Interviewer: What is the target, and where is its site?

Designer: It is the tRNA methyltransferase TrmO from Alphaproteobacteria, possibly just one domain. An antibody Fv is modelled against a patch of its strands and adjoining loops. Structures and binding effects alike are computed, with none measured experimentally.

Interviewer: The target sequence is: MAHPDDPLRPGELRLSPDPGSRNDATLAFIGRIRSAWSPEDCPKNIAEARARATPARLEIDAPYRPALTGLAPGDALILLYWTGRARRDLAIQSPRHKPAPTGTFALRSPARPNPIALGVVRLLSVDQATGLLGIDATDAFDGTPLLDIKPFLPGVDIPPG

The starting antibody is: VH: EVQLVESGGGLVQPGGSLRLSCAASGYTLIGNPANWVRQAPGKGLEWVGRIILQVDMIQYSGKFKGRFTISADTSKNTAYLQMNSLRAEDTAVYYCARGELELGFALDVWGQGTLVTVSS VL: DIQMTQSPSSLSASVGDRVTITCRSSQSLLSVNGNNSLEWYQQKPGKAPKLLIYKASTLQSGVPSRFSGSGSGTDFTLTISSLQPEDFATYYCFQSFSSPNTFGQGTKVEIK

The two are predicted to dock like this:
């Protein structure tokens, strides 16, 4: 994971001014992700996280718990969460696992102008009163702030053809 | 083949305790929530609760909260129902049942049940 | 909690009859993904219940096609198109939408 203090790798392009210094909008975190993951022990993506079969949960803060109405076990959900520990100032990155410099928007890297991550999960349980939701997997570190939950709708979210 | 076998039922006095077991074979409990359902003689079915090991969550009907505890031992592939402060109205056949994710956690496999009789 | 009300509580029917059992929930069982979290179970005396229908209308593997489920939201129906001798049993609806999960009170189908 690239940090703001790291020197540029060959082929990388820095954004100026740093997008992280802008105030175009504000966010309200609605809760957090609970997982077994840390920077020292994490899967590279959600598919690997599923293979490890470790518990994953969402904790929803009390004001937002009424917004869980209508969710049921078995639903597919889109999660949006904040990975704001990574640098935000690279337009082109040279990931160690890629053969050539690649534009940030052609990557799923946490290092991006707005570090909004997306995961599609299966809901396994809902406790609306406590705001505790069981999900099938996450690649997020424990305590990662949650931004939003949306239903995954195949007829809308899967492009035709 | 997929099977669930309950055990541990019997006669117990009011105020007593009993622990029921649900041994699963042919699949693992981790990915398939274990549910407890009971049926008093001549009465309908009543959901007691479940354990969802995949996410370390346990859910109960409010009727039993505080008296009944669900747990599991993954090394034995067995779920448990600990029943305390038993009352005559807890007399029932107790079933365990598998909730299957692809079926929306419908209860697709059931044990044959174990009878608990609470009588002085 | 979601209350589940079945109607009728019992019925008498002959082999070959069409049988209809209704189930009403106190809240919608329709999830945001478009599935109704409603199941139907059959129970014969002295036996464990058996899953017939899940997601309101999907037939469980191995269940005869004379069984069907319909409905959405709060109103659901189990239909047996031509009653067979082995279908005399008690039928329960069950909501798997919200904890605590709840059964209907049951409908006993008896030989006329």
């Amino acid at each position: 994971m690239a940090h703001p203090d790291d020197p540029l790798r060959p082929g990388e392009l820095r954004l100026s001014p740093d997008p992280g210094s802008r105030n175009d909008a504000t966010l309200a975190f609605i809760g957090r992700i609970r997982s077994a993951w840390s920077p020292e022990d994490c899967p590279k993506n959600i598919a690997e996280a599923r293979a490890r079969a470790t518990p994953a949960r969402l904790e929803i803060d009390a004001p937002y718990r009424p917004a869980l109405t209508g969710l049921a076990p078995g639903d597919a959900l889109i999660l949006l969460y904040w990975t704001g520990r990574a640098r935000r100032d690279l337009a082109i990155q040279s990931p160690r696992h890629k053969p050539a410099p690649t534009g940030t928007f052609a990557l799923r890297s946490p290092a991006r102008p707005n570090p909004i991550a997306l995961g599609v999960v299966r809901l396994l349980s809902v406790d609306q009163a406590t705001g505790l939701l069981g999900i099938d997997a996450t690649d997020a570190f424990d305590g990662t702030p949650l931004l939003d939950i949306k239903p995954f709708l195949p007829g809308v979210d899967i492009p035709p053809g | 083949e997929v099977q669930l076998v309950e055990s541990g039922g019997g006669l117990v006095q009011p105020g007593g305790s009993l622990r029921l077991s649900c041994a699963a074979s042919g699949y693992t409990l981790i990915g398939n929530p274990a549910n407890w359902v009971r049926q008093a003689p001549g009465k309908g079915l009543e959901w007691v609760g479940r354990i969802i090991l995949q996410v370390d969550m346990i859910q109960y009907s409010g009727k039993f909260k505080g008296r009944f505890t669900i747990s599991a031992d993954t090394s034995k592939n067995t779920a448990y129902l600990q029943m305390n402060s038993l009352r005559a109205e807890d007399t029932a056949v107790y079933y365990c049942a598998r909730g299957e994710l692809e079926l929306g956690f419908a209860l697709d496999v059931w044990g044959q049940g174990t009878l608990v009789t609470v009588s002085s | 909690d979601i209350q589940m009300t079945q109607s009728p509580s019992s019925l008498s029917a002959s082999v070959g009859d069409r049988v209809t059992i209704t189930c009403r929930s106190s809240q919608s069982l329709l999830s945001v993904n478009g599935n109704n979290s409603l199941e139907w179970y059959q129970q014969k005396p002295g036996k464990a219940p058996k899953l017939l229908i899940y997601k309101a209308s999907t037939l469980q593997s191995g269940v005869p096609s004379r069984f069907s489920g319909s409905g959405s939201g709060t109103d659901f129906t189990l239909t047996i198109s031509s009653l067979q001798p082995e279908d005399f049993a008690t039928y329960y609806c069950f909501q798997s939408f919200s904890s605590p999960n709840t059964f209907g009170q049951g409908t006993k189908v008896e030989i006329k």

How do we tell their residues apart?

Designer: H: and L: mark the heavy and light chains, each numbered sequentially. Target residues have no prefix.

Interviewer: How do H:F105H and L:S31V together affect recognition of the target?

Designer: H:F105 in CDR-H3 rests against P73 and L124, while L:S31 in CDR-L1 hydrogen-bonds to D75. Predicted recognition suffers greatly, so the starting design stays. No reliable binding arrangement emerges. Valine lacks serine's hydroxyl, a plausible cause, but the two effects cannot be separated.

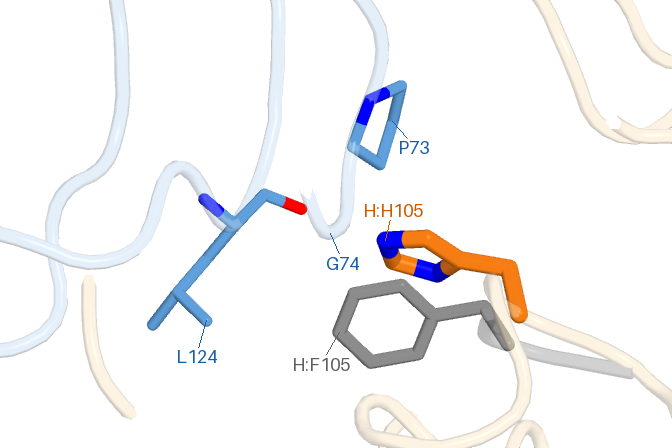
H:F105H is overlaid on the earlier pose near P73, G74 and L124, with the old side chain gray, the new orange and target residues blue. Each close-up shows one of several predicted models, with close polar atoms joined by dashes; the text counts only contacts that most of the models share.

Interviewer: Could L:S99I cost the binder some grip?

Designer: L:S99 in CDR-L3 has no consistent target contact. The predicted grip tightens, making this mutant the running best. Isoleucine lies against D127, probably because its longer side chain spans a gap that serine cannot.

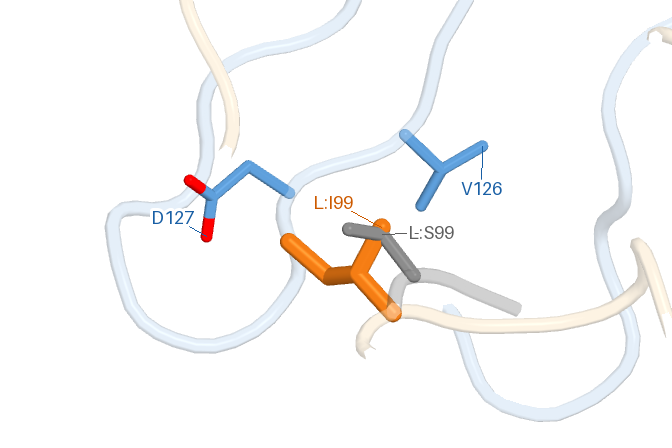
L:S99I is shown with V126 and D127.

Interviewer: Does H:V55Y enhance affinity over the running best?

Designer: H:V55 in CDR-H2 touches L124 and G134, and its backbone hydrogen-bonds to R57. Predicted affinity is sharply diminished, so valine stays. The mutant cannot be placed with confidence; a tyrosine ring may be too bulky so close to the strands.

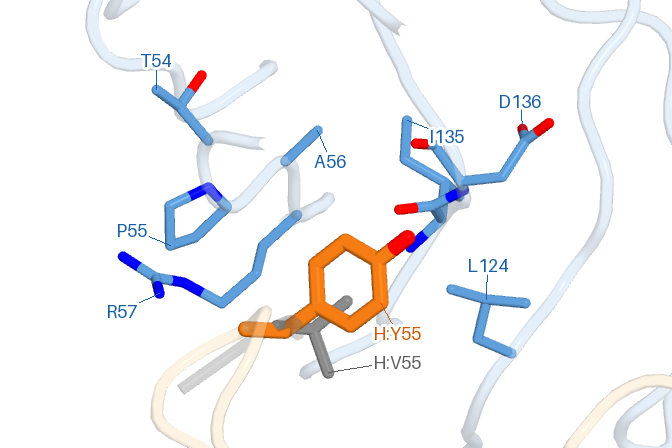
H:V55Y is overlaid on the earlier pose near R57, L124 and D136.

Interviewer: Does L:V32A bring stronger binding?

Designer: L:V32 nestles against L71, D75 and P151. Modelled binding weakens, and valine remains. Alanine keeps P151 and makes a backbone hydrogen bond with G70, but loses the other two contacts. The H:Q59 bond to the V126 backbone and the L:I99 contact with D127 also disappear, suggesting that valine's bulk helps seat the whole antibody.

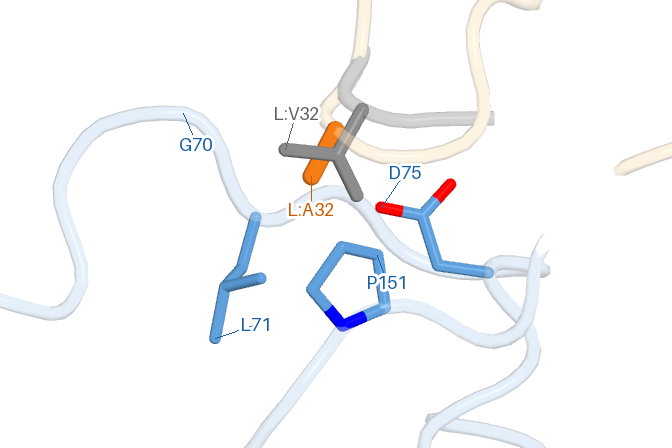
L:V32A is shown with G70, L71, D75 and P151.

Interviewer: Can you help me understand what H:D56E does to recognition?

Designer: H:D56 touches P55 and forms a salt bridge with R57. Predicted recognition looks essentially the same, so aspartate stays. Glutamate keeps both interactions, which suggests that either length can deliver the negative charge.

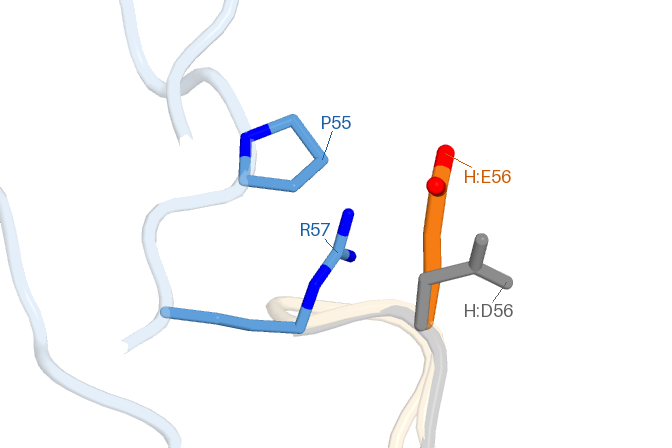
H:D56E is shown with P55 and R57.

Interviewer: Could L:S31G loosen the grip?

Designer: L:S31 supplies that hydrogen bond to D75. Yes, the computed grip loosens greatly, and serine is kept. Glycine only grazes D75, L:N33 loses its D75 contact, and L:I99 leaves D127, although H:Q54 gains a bond to the D136 backbone. Both replacements at L:S31 lack its hydroxyl, which probably anchors the loop.

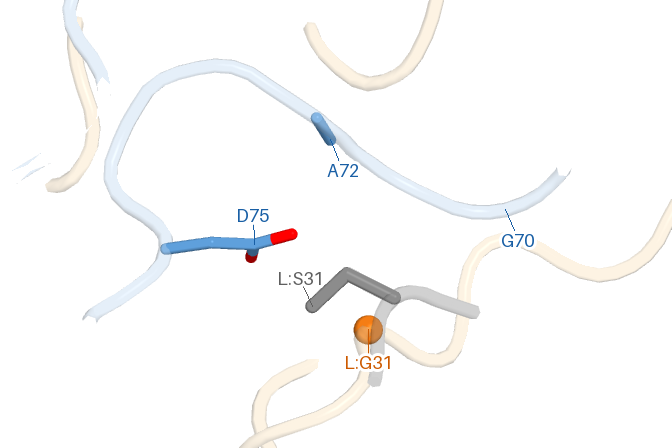
L:S31G is shown with G70, A72 and D75.

Interviewer: Does the L:I99V mutant show enhanced affinity?

Designer: L:I99 leans on D127 in the running best. Expected affinity is diminished, so isoleucine carries forward. Valine, one carbon smaller, makes no lasting contact. Like serine, it apparently lacks the reach.

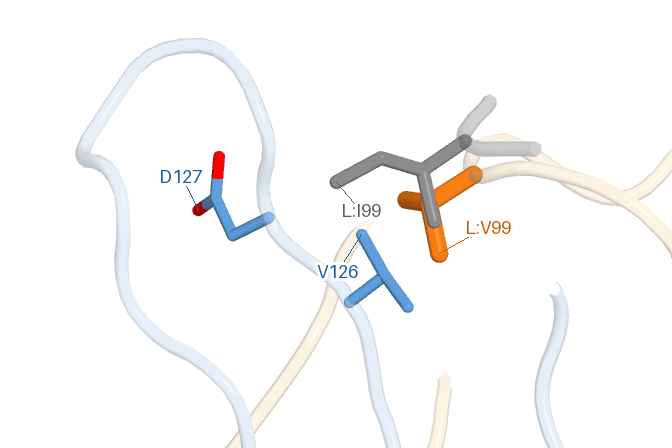
L:I99V is shown with V126 and D127.

Interviewer: Do H:M57I and L:V32H together strengthen binding?

Designer: H:M57 lies across S125 and L132, and L:V32 meets L71, D75 and P151. Predicted binding weakens severely, and neither substitution is kept. There is no dependable pose to inspect. Histidine may crowd valine's niche, or branched isoleucine may fit less well than flexible methionine.

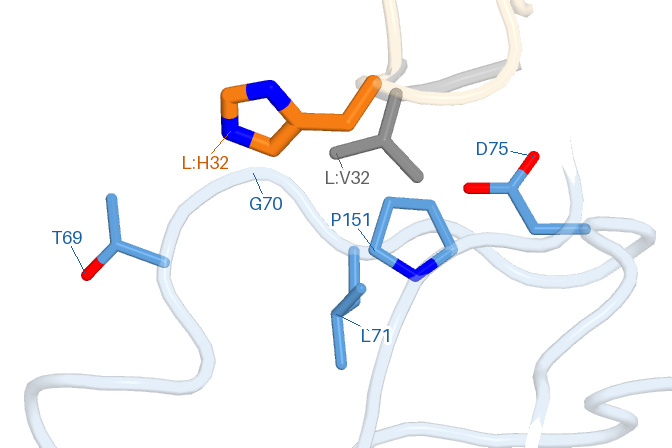
L:V32H is shown with L71, D75 and P151.

Interviewer: What happens to recognition with H:D56G and L:N33L?

Designer: H:D56 touches P55 and pairs with R57. L:N33 contacts D75 and hydrogen-bonds to the backbones of A76 and F152. Modelled recognition suffers badly, so both originals stay. The mutant's placement is uncertain. Glycine cannot form the salt bridge, nor leucine's side chain the hydrogen bonds, and either loss could matter.

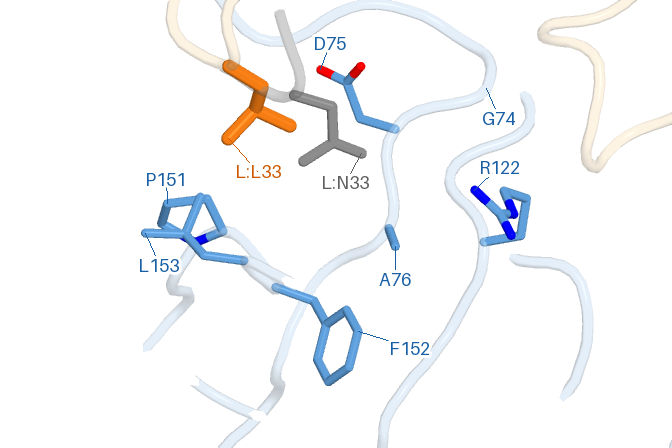
L:N33L is shown with D75, A76 and F152.

Interviewer: Could L:N33E cost some grip?

Designer: It replaces the neutral amide that sits by D75 and links A76 with F152. Yes, the predicted grip loosens, and asparagine remains. Glutamate keeps the A76 bond and gains a salt bridge with R122, but loses the F152 bond and presses a negative charge against D75. Those costs seem to outweigh the gain.

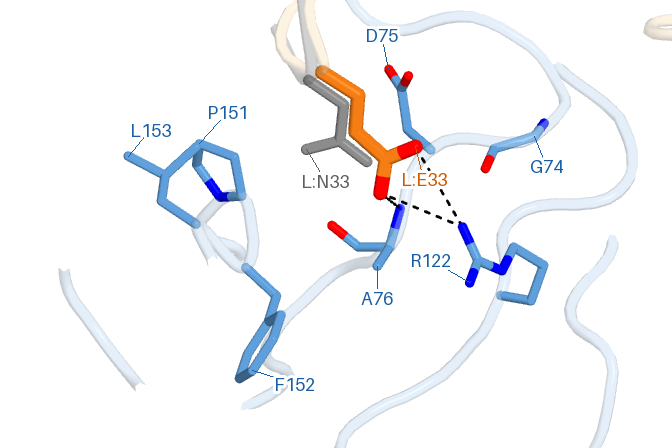
L:N33E is shown with D75, A76, R122 and F152.

Interviewer: Does H:Q54R enhance affinity?

Designer: H:Q54 in CDR-H2 rests on L124. Yes, predicted affinity is enhanced, and the substitution joins L:S99I in the running best. Arginine retains L124, reaches A53 and hydrogen-bonds to the backbones of T54 and D136. Its length and hydrogen-bond donors probably suit these carbonyls.

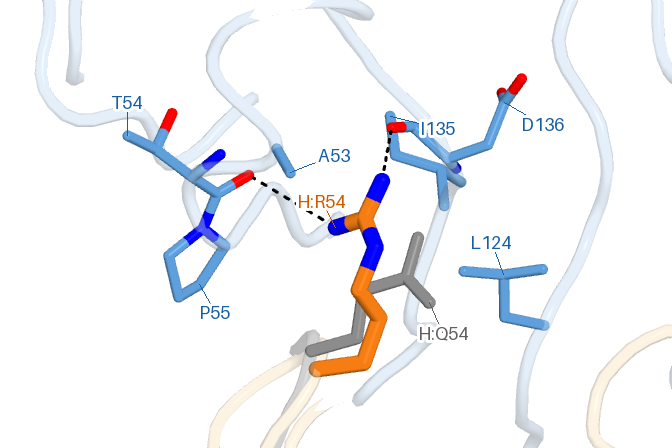
H:Q54R is shown with A53, T54, L124 and D136.

Interviewer: Do H:G31S and H:I52T bring stronger binding?

Designer: H:G31 in CDR-H1 has no stable target contact, and H:I52 in CDR-H2 only brushes S125. Yes, stronger binding is predicted, and both enter the running best. Their own contacts are unchanged and do not explain it. Elsewhere, H:Q59 gains a hydrogen bond to S125, H:L101 meets R122, and H:F105 trades S125 for G74, while L:I99 loses D127. The interface may settle differently, though neither substitution can take sole credit.

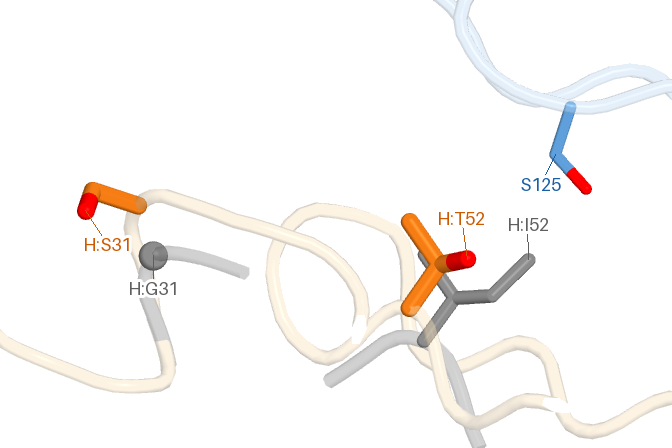
H:I52T and H:G31S are shown with S125.

Interviewer: I wonder how H:F105D affects recognition.

Designer: H:F105 now covers P73, G74 and L124. Computed recognition is about the same, so phenylalanine stays. Aspartate scarcely reaches P73 and L124, but H:L101 picks up P73 and G74, perhaps compensating for the missing ring.

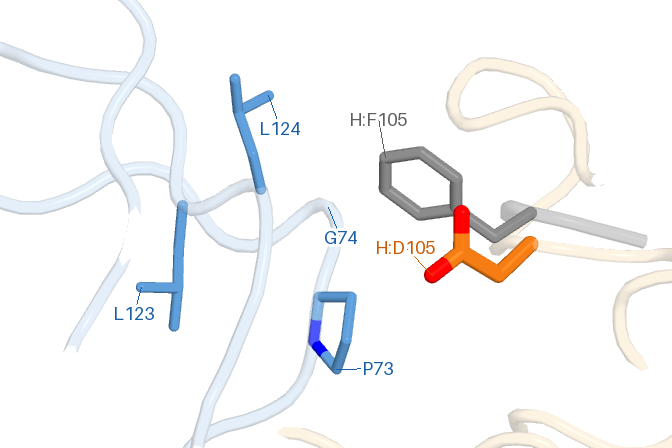
H:F105D is shown with P73, G74 and L124.

Interviewer: Could L:S96D with L:F97H weaken the grip?

Designer: In CDR-L3, L:S96 skims P73, while L:F97 lies against G70 and A72. No, the predicted grip stays much as before, and the running best is unchanged. Aspartate remains peripheral and histidine keeps both contacts, suggesting that another flat ring can serve here.

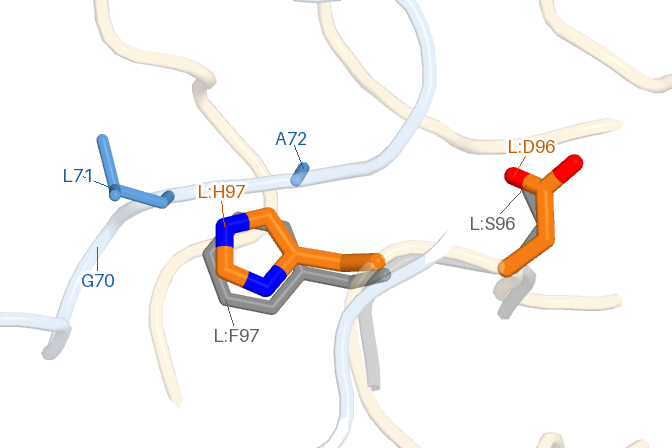
L:F97H and L:S96D are shown with G70, L71 and A72.

Interviewer: Which design is best overall?

Designer: The one carrying L:S99I, H:Q54R, H:G31S and H:I52T. It is predicted to bind far better than the start, with a confidently modelled interface. Its sequence is: VH: EVQLVESGGGLVQPGGSLRLSCAASGYTLISNPANWVRQAPGKGLEWVGRITLRVDMIQYSGKFKGRFTISADTSKNTAYLQMNSLRAEDTAVYYCARGELELGFALDVWGQGTLVTVSS VL: DIQMTQSPSSLSASVGDRVTITCRSSQSLLSVNGNNSLEWYQQKPGKAPKLLIYKASTLQSGVPSRFSGSGSGTDFTLTISSLQPEDFATYYCFQSFSIPNTFGQGTKVEIK

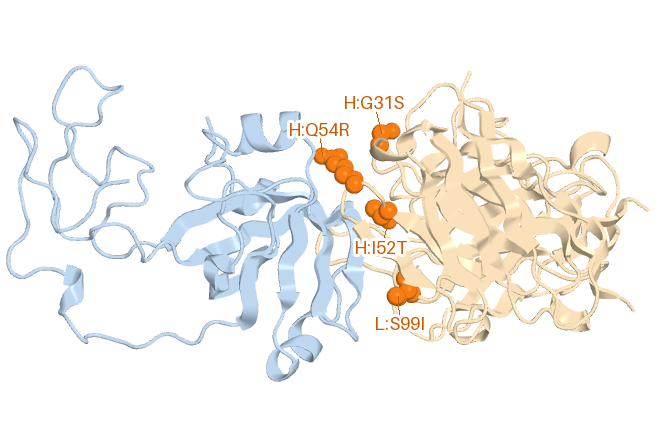
The final complex shows the target in pale blue and the binder in pale orange, with side chains changed from the start as orange spheres.

Interviewer: What does this target want from a binder?

Designer: The predictions favor two main anchors. In CDR-H2, they favor a long hydrogen-bond donor at H:R54, a compact hydrophobic residue at H:V55 and an acid of either length at H:D56, facing R57. H:M57 and H:Q59 add packing and hydrogen bonds around S125. In CDR-L1, they favor the L:S31 hydroxyl beside D75, valine's size at L:V32 and the neutral amide of L:N33.

Between those anchors, H:L101 and H:F105 cover L124, though the ring appears replaceable. H:S31 and H:T52 are favored as a pair, and isoleucine is preferred at L:I99, although its D127 contact does not persist. The predictions argue against a bulky ring at H:V55, shrinking L:V32, removing CDR-L1's hydrogen bonds or placing a negative charge next to D75.